Minibinder design against a Taibaiella UspA family protein

Target, a nucleotide-binding universal stress UspA family protein from Taibaiella (possibly a single domain of it): MKNVIIPTDFSIKSLKLIHAAVDRFGEATLNITLVHGLTPDHSISGLLMLTKRLDVSKLMTEEFNAACEVIRNKYGTTIHRLKIECYYGTSRSYMRSFLEARQTDAIILPADYEFKKAVKASTDIVPELVKAGYPVFYETLRTGGLQVAEDASLSELLHI

Starting design, a 63-residue minibinder: MSEIRKLAYKILDEVAEELVKEAIEEIKQGRALHDVYDEYIVKYNYIAAKLEREVDEYEDENQ

The site included a target loop running from Pro40 to Ser43 and the helix after it, which carried Leu47 and Leu50. It continued past the target's Tyr88 to a helix bearing Tyr94 and Ala101, and on to the positively charged strand residues Arg81 and Lys83. The starting design, which served as the first lead, lay across this surface mainly with its second helix. All structures and binding effects here were computed by a structure prediction model and are presumably reasonable guesses, but none was measured.

Candidate 1. The Tyr37→Phe, Ile41→Val variant was predicted to bind the target about as avidly as the current lead. Phe37 kept the tyrosine's packing against the target's Pro40, Asp41, His42, Gly46 and Leu47, suggesting that the ring could do this job without its hydroxyl. The shorter Val41 gave up the target's Leu50 and Tyr88 and rested on Tyr94 instead. Neither change was kept.

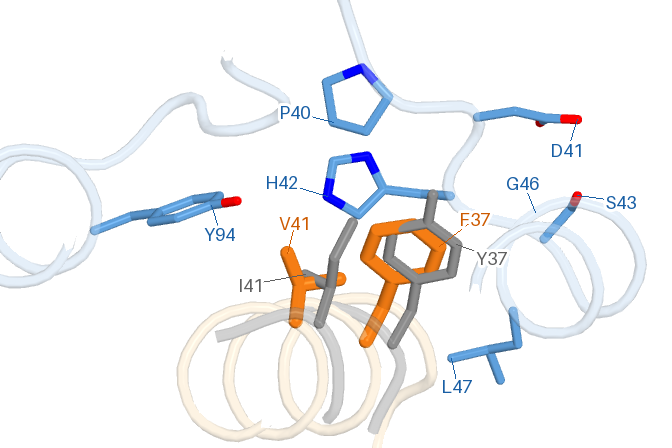
Tyr37→Phe and Ile41→Val with the target's Pro40 to Ser43, Gly46, Leu47 and Tyr94, showing old side chains in gray, new ones in orange and target residues in blue. The close-ups each come from a single predicted structure, whose polar contacts are dashed; the text follows the consensus of the predictions, so the two can differ.

Candidate 2. Leu33→Glu and His34→Glu in the binder produced predicted binding equivalent to that of the current lead. Leu33 had lain against the target's His42 and Ser43, whereas Glu33 touched only Ser43. Glu34 still leaned on His42 but lacked the histidine's hydrogen bond to it. The binder's Asp38 also lost its bond to His42, while Tyr37 gained one to the backbone of the target's Tyr88, perhaps in compensation. The lead stayed as it was.

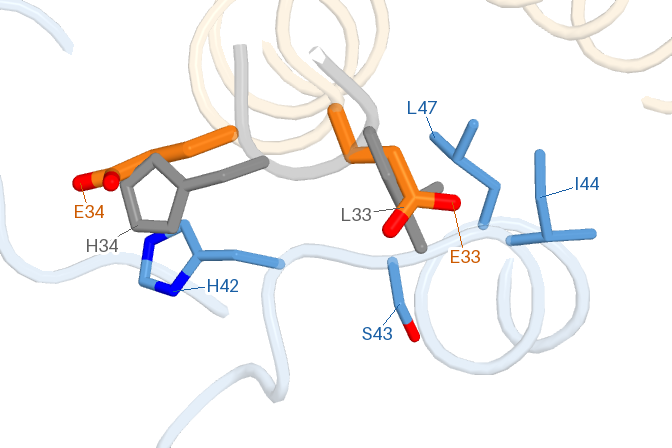
Leu33→Glu and His34→Glu beside the target's His42, Ser43, Ile44 and Leu47.

Candidate 3. For the Asp38→Leu, Glu52→Gln variant, the computed affinity held steady. Leucine could not repeat the aspartate's hydrogen bond to the target's His42 and settled against Tyr94. Neutral Gln52 lost the salt bridge to the target's Lys83, while the binder's Tyr46 gained a hydrogen bond and packing with the target's Glu100. Gains and losses may have cancelled, and both changes were dropped.

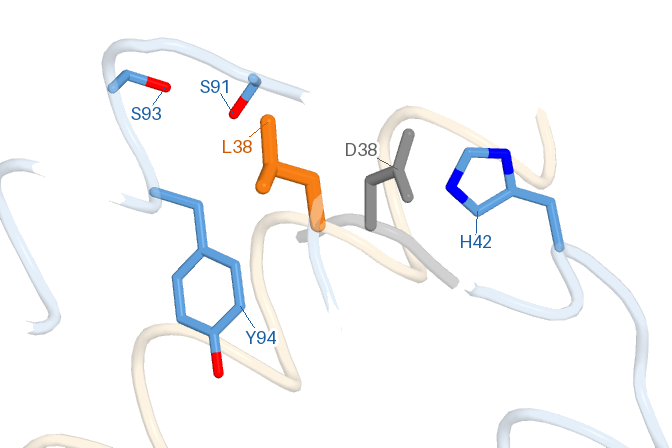
Asp38→Leu with the target's His42, Ser91, Ser93 and Tyr94.

Candidate 4. The binder bearing Asp38→Gln was expected to stick to the target as well as the current lead. Glutamine preserved the hydrogen bond to the target's His42, though not the packing against it, so the bond apparently needed no negative charge. The change was not adopted.

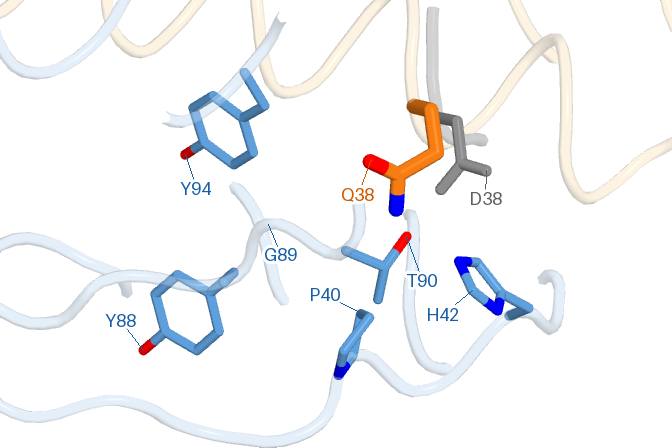
Asp38→Gln among the target's His42, Tyr88, Gly89, Thr90 and Tyr94.

Candidate 5. The Tyr37→Ser, Glu59→Arg variant's predicted engagement with the target faded sharply. The model could not place this binder reliably, so its new contacts were unknown. Serine removed the ring that had covered the target's Pro40 to His42, Gly46 and Leu47. Arginine put a positive charge where Glu59 had paired with the target's Arg81. Either could have done the damage, and both were discarded.

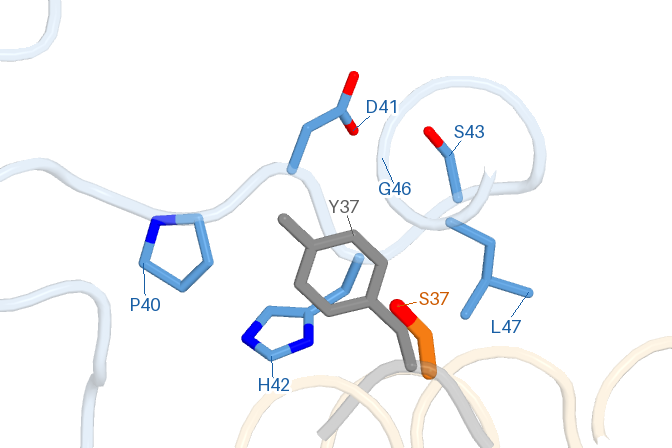
Tyr37→Ser with the target's Pro40 to Ser43, Gly46 and Leu47.

Candidate 6. The Glu17→Asp, Arg53→Glu variant was predicted to bind less avidly than the current lead. Position 17, on the first helix, only grazed the target's Thr51 with either residue. The binder's Arg53 had hydrogen-bonded to the backbone of the target's Ala101 and lain against Gln103, whereas Glu53 only bonded to Gln103. The target's Arg81 also lost a backbone hydrogen bond with Asp56 and its salt bridge with Glu59. This pointed toward position 53, although neither change was tested alone and neither was kept.

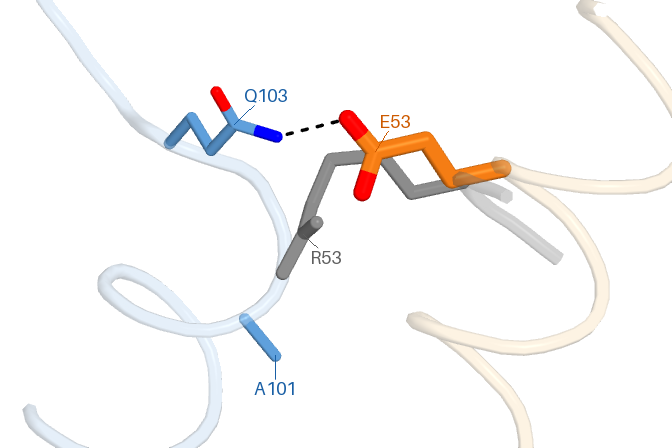
The binder's Arg53→Glu beside the target's Ala101 and Gln103.

Candidate 7. Asp38→Ser and Arg53→His produced looser modelled binding than the current lead. No dependable arrangement of the complex emerged. Serine may have been too short to reach the target's His42, and histidine offered less reach and charge than arginine toward the backbone of the target's Ala101. The two effects could not be separated, and the lead was retained.

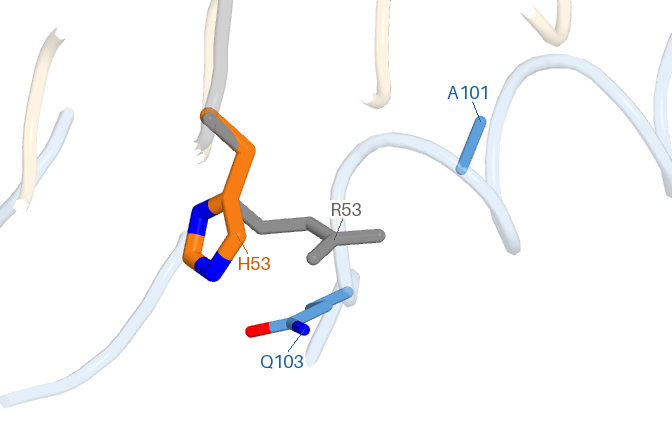
The binder's Arg53→His with the target's Ala101 and Gln103.

Candidate 8. For the Asp38→Glu variant, the predicted affinity was essentially unchanged. The longer acid kept the hydrogen bond to the target's His42 and added one to Thr90, but no longer packed against His42. The added bond brought no evident benefit, and the change was set aside.

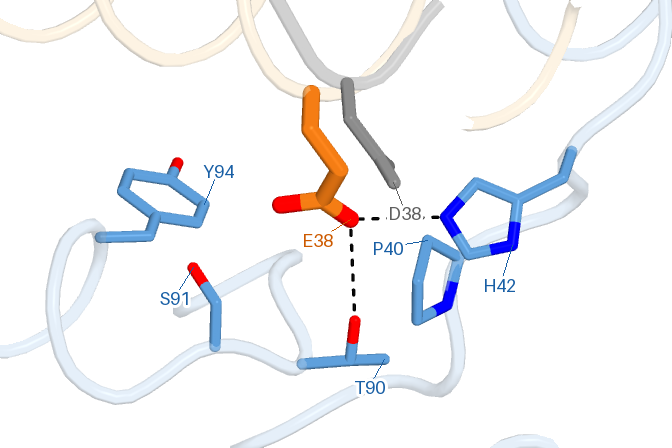
Asp38→Glu near the target's Pro40, His42, Thr90 and Tyr94.

Candidate 9. The binder bearing Glu17→Lys and Ala32→Ser was expected to stick better than the current lead. The contacts did little to explain this. Lys17, like the glutamate, only brushed the target's Thr51, and position 32, in the binder's loop, made no lasting target contact before or after. The binder's Arg53 gained a hydrogen bond to the target's Gln103, but that bond had also appeared in candidates 1, 4 and 8 without benefit. Both changes entered the lead.

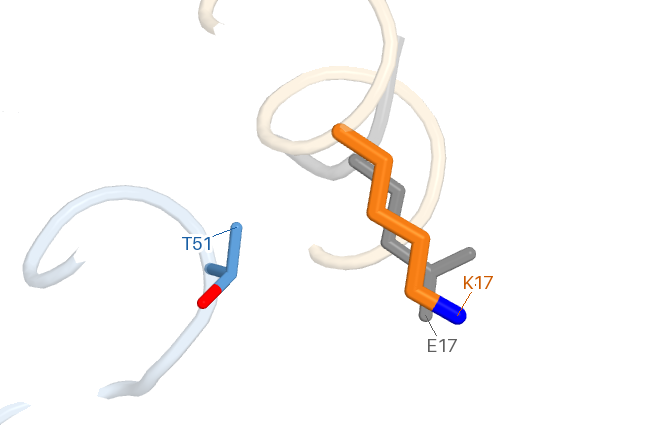
Glu17→Lys near the target's Thr51.

Candidate 10. The Asp38→Gln, Val42→Ser variant's predicted engagement with the target intensified greatly. Where Asp38 had held only the target's His42, Gln38 hydrogen-bonded to His42, Thr90 and the backbone of Tyr88 and Thr90, and packed against Gly89 and Thr90. An amide both donates and accepts hydrogen bonds, which suits such a loop. Ser42 stayed on the target's Tyr94, as valine had, while the binder's Glu52 lost its bridge to Lys83. Gln38 alone had made no difference in candidate 4, so the smaller Ser42, or the changes already in the lead, may have let it settle into the loop. Both were carried forward.

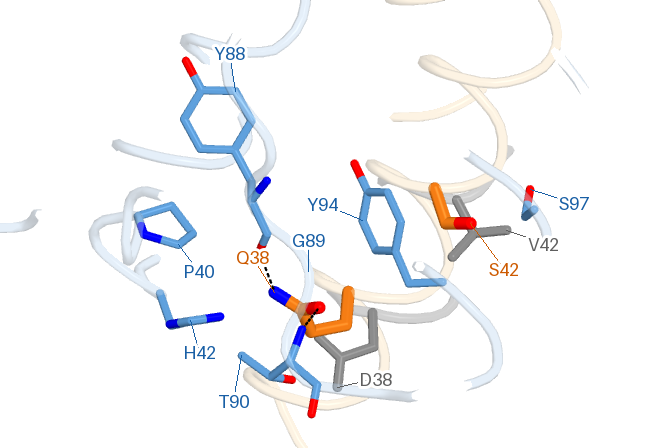
Asp38→Gln and Val42→Ser with the target's His42, Tyr88, Gly89, Thr90 and Tyr94.

Candidate 11. The His34→Ser, Glu52→Tyr variant was predicted to bind far less avidly than the current lead. Its position on the target was uncertain. His34 had rested on the target's His42, and Glu52 had hardly reached Lys83. Both positions had tolerated other residues in earlier leads, so the small size of serine or the bulk of tyrosine may have been responsible. Neither was kept.

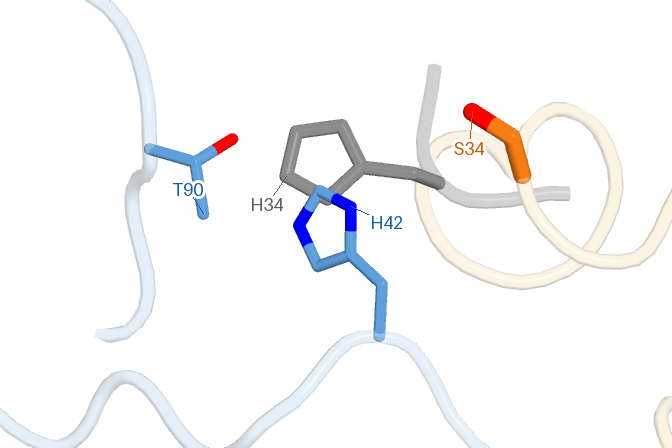
His34→Ser beside the target's His42 and Thr90.

Candidate 12. Tyr46→Arg and Arg53→Gly produced much looser predicted binding than the current lead. The model found no trustworthy placement. Tyr46 had covered the target's Ser97, Glu100 and Ala101, and the binder's Arg53 had bonded to and packed against Gln103. The pair removed both side chains from one target helix and its end, and glycine may also have weakened the binder's own helix. Both were dropped.

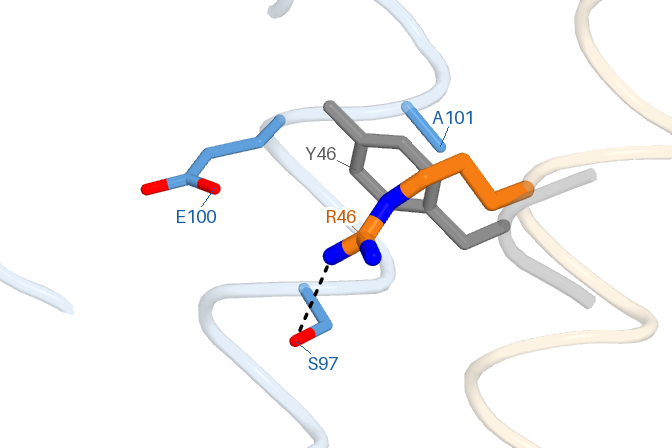
Tyr46→Arg with the target's Ser97, Glu100 and Ala101.

Candidate 13. For the Lys50→Phe, Arg53→Trp variant, the computed affinity declined steeply. The complex could not be modelled with confidence. Lys50 had lain on the target's Ala101 and the binder's Arg53 on Gln103. Rigid aromatic rings plausibly fitted this largely polar edge less well than flexible, charged side chains. The lead was unchanged.

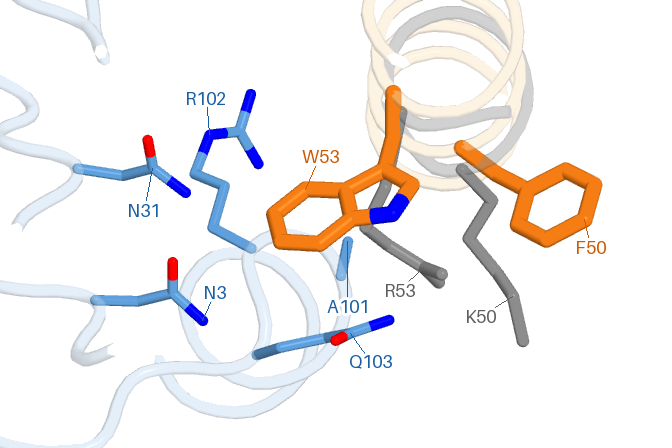
The binder's Lys50→Phe and Arg53→Trp near the target's Ala101, Arg102 and Gln103.

Candidate 14. The binder bearing Gln38→Glu and Ala49→Val was expected to stick much worse than the current lead. No reliable binding geometry was obtained. Glutamate, though tolerated in candidate 8, could not donate hydrogen bonds to the target's Tyr88 to Thr90 loop as Gln38 could. Branched valine may also have crowded the target's Ala101 and Arg102, against which Ala49 had sat. Both were discarded.

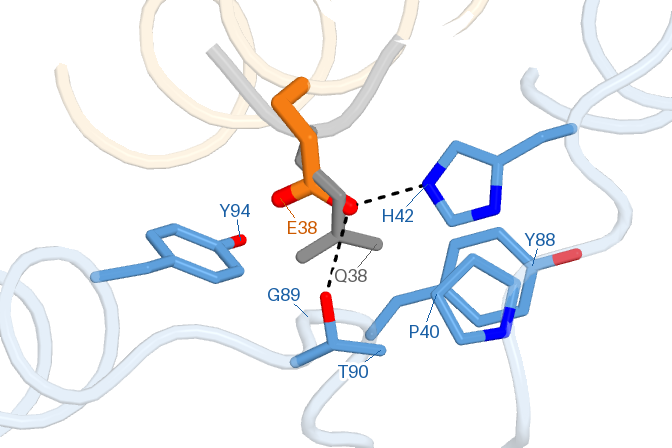
Gln38→Glu among the target's His42, Tyr88, Gly89 and Thr90.

Candidate 15. The Tyr46→Arg variant's modelled engagement with the target faded markedly. Tyrosine had packed on the target's Ser97, Glu100 and Ala101, but arginine only skimmed Ser97 and Ala101 and formed no salt bridge with Glu100. The binder's Ala49 also lost touch with the target's Arg102. Regained bridges from Glu52 and Glu59 to the target's Lys83 and Arg81 did not make up for this, suggesting that the ring's packing mattered more. This change alone could have accounted for candidate 12, and it was not kept.

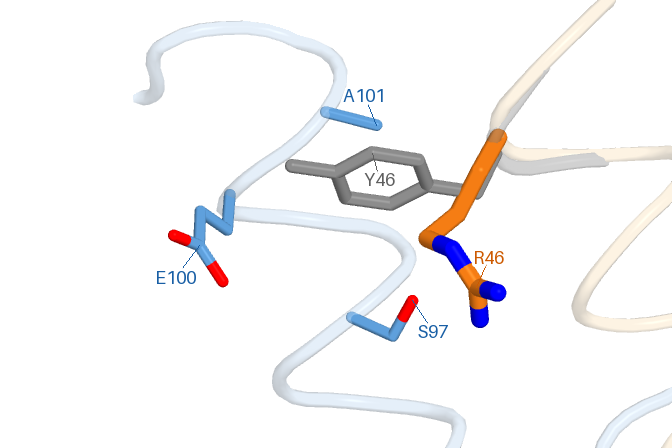
Tyr46→Arg beside the target's Ser97, Glu100 and Ala101.

Candidate 16. The Tyr37→Ile variant was predicted to bind far less avidly than the current lead. Isoleucine touched the target's His42, Ser43 and Leu47, but lost Pro40, Asp41 and Gly46, including the tyrosine's hydrogen bond to the Gly46 backbone. Farther along, Ala49 lost the target's Ala101 and Asp56 lost its backbone bond with Arg81. Since phenylalanine had been tolerated in candidate 1, the position appeared to need a flat ring rather than mere hydrophobicity. Tyr37 stayed.

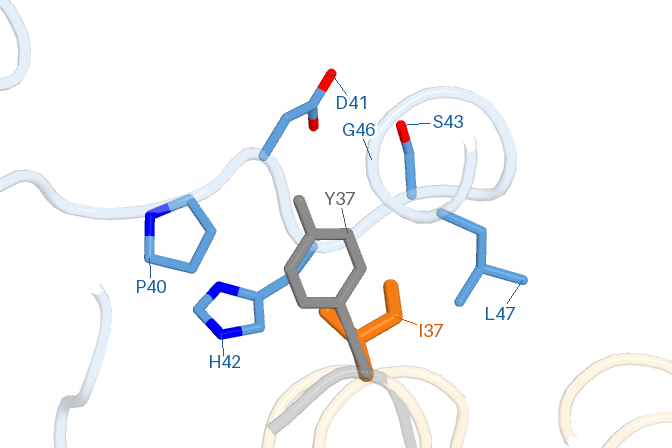
Tyr37→Ile with the target's Pro40 to Ser43, Gly46 and Leu47.

Candidate 17. Ala49→Tyr produced much looser computed binding than the current lead. The model could not settle on a placement. Alanine's methyl group had sat against the target's Ala101 and Arg102, where there was probably no room for a ring. That reading also fitted the valine in candidate 14, and Ala49 was retained.

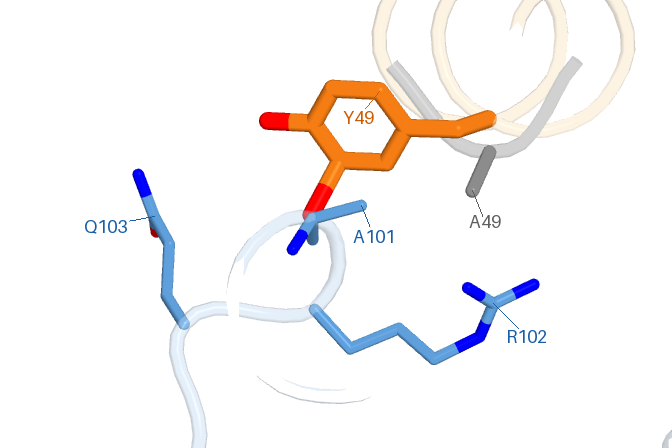
Ala49→Tyr facing the target's Ala101, Arg102 and Gln103.

Candidate 18. For the Asn45→Asp variant, the predicted affinity improved. Asn45 had packed on the target's Tyr94 and Phe98 and hydrogen-bonded to Arg102. Aspartate, nearly the same shape, stayed on Phe98 and formed a salt bridge with Arg102. That pairing presumably outweighed the lost Tyr94 contact and the like charge of the target's nearby Glu85. The binder's Leu33 also gained contact with the target's Ile44. The change joined the lead.

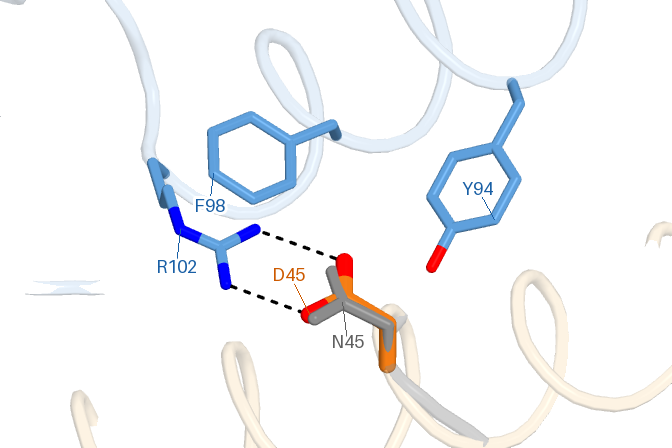
Asn45→Asp with the target's Tyr94, Phe98 and Arg102.

Candidate 19. The binder bearing Lys17→Arg and Ile24→Phe was expected to stick as well as the current lead. Arg17 remained at the fringe of the target's Thr51. Ile24 had scarcely reached the target's Leu47 and Leu48, whereas Phe24 packed against both and against Ile44. The binder's Asp13 also gained a salt bridge with the target's Arg53. The contacts did not reveal why these additions brought no gain, and neither change was adopted.

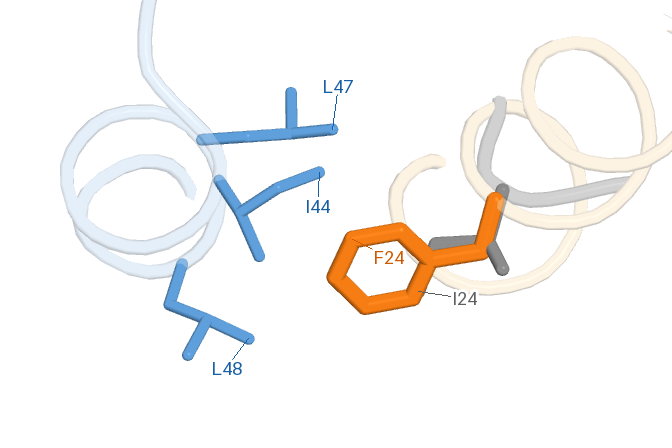
Ile24→Phe beside the target's Ile44, Leu47 and Leu48.

The best design was candidate 18, which carried Glu17→Lys, Ala32→Ser, Asp38→Gln, Val42→Ser and Asn45→Asp. It was predicted to bind far better than the starting design, and its interface was modelled with confidence.

Final design: MSEIRKLAYKILDEVAKELVKEAIEEIKQGRSLHDVYQEYISKYDYIAAKLEREVDEYEDENQ

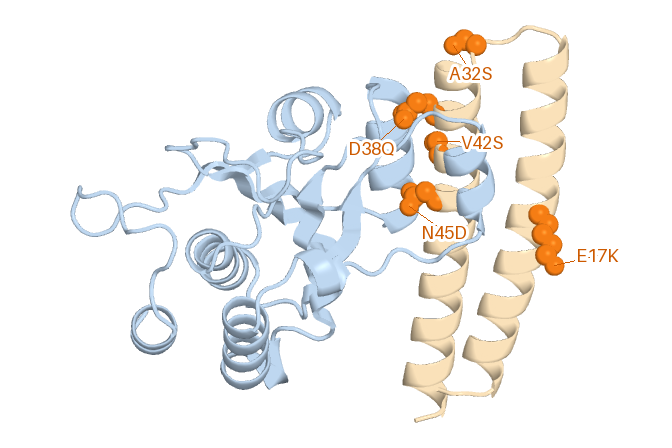
The whole final complex, with the target in pale blue, the binder in pale orange and the side chains that differ from the start as orange spheres.

For this target, the predictions favored an interface carried by the binder's second helix. They favored an aromatic ring at 37 over the target's Pro40 to Leu47 stretch, and tyrosine at 46 on Ser97, Glu100 and Ala101. Glutamine at 38, together with serine at 42, suited the target's His42, Tyr88 to Thr90 loop and Tyr94. Aspartate at 45 suited the target's Arg102, with a small residue beside it at 49. Arginine at binder position 53 looked worth keeping, although it was only ever replaced alongside another change. Lys17 and Ser32 helped as a pair for unclear reasons, and the acids at 56 and 60 remained paired with the target's Arg81 in the final model but were never varied.

The predictions argued against losing the ring at 37, placing arginine at 46 or enlarging 49, and less directly against bulky aromatics at 50, 52 and 53. Added contacts alone, such as those of Phe24, did not guarantee tighter predicted binding.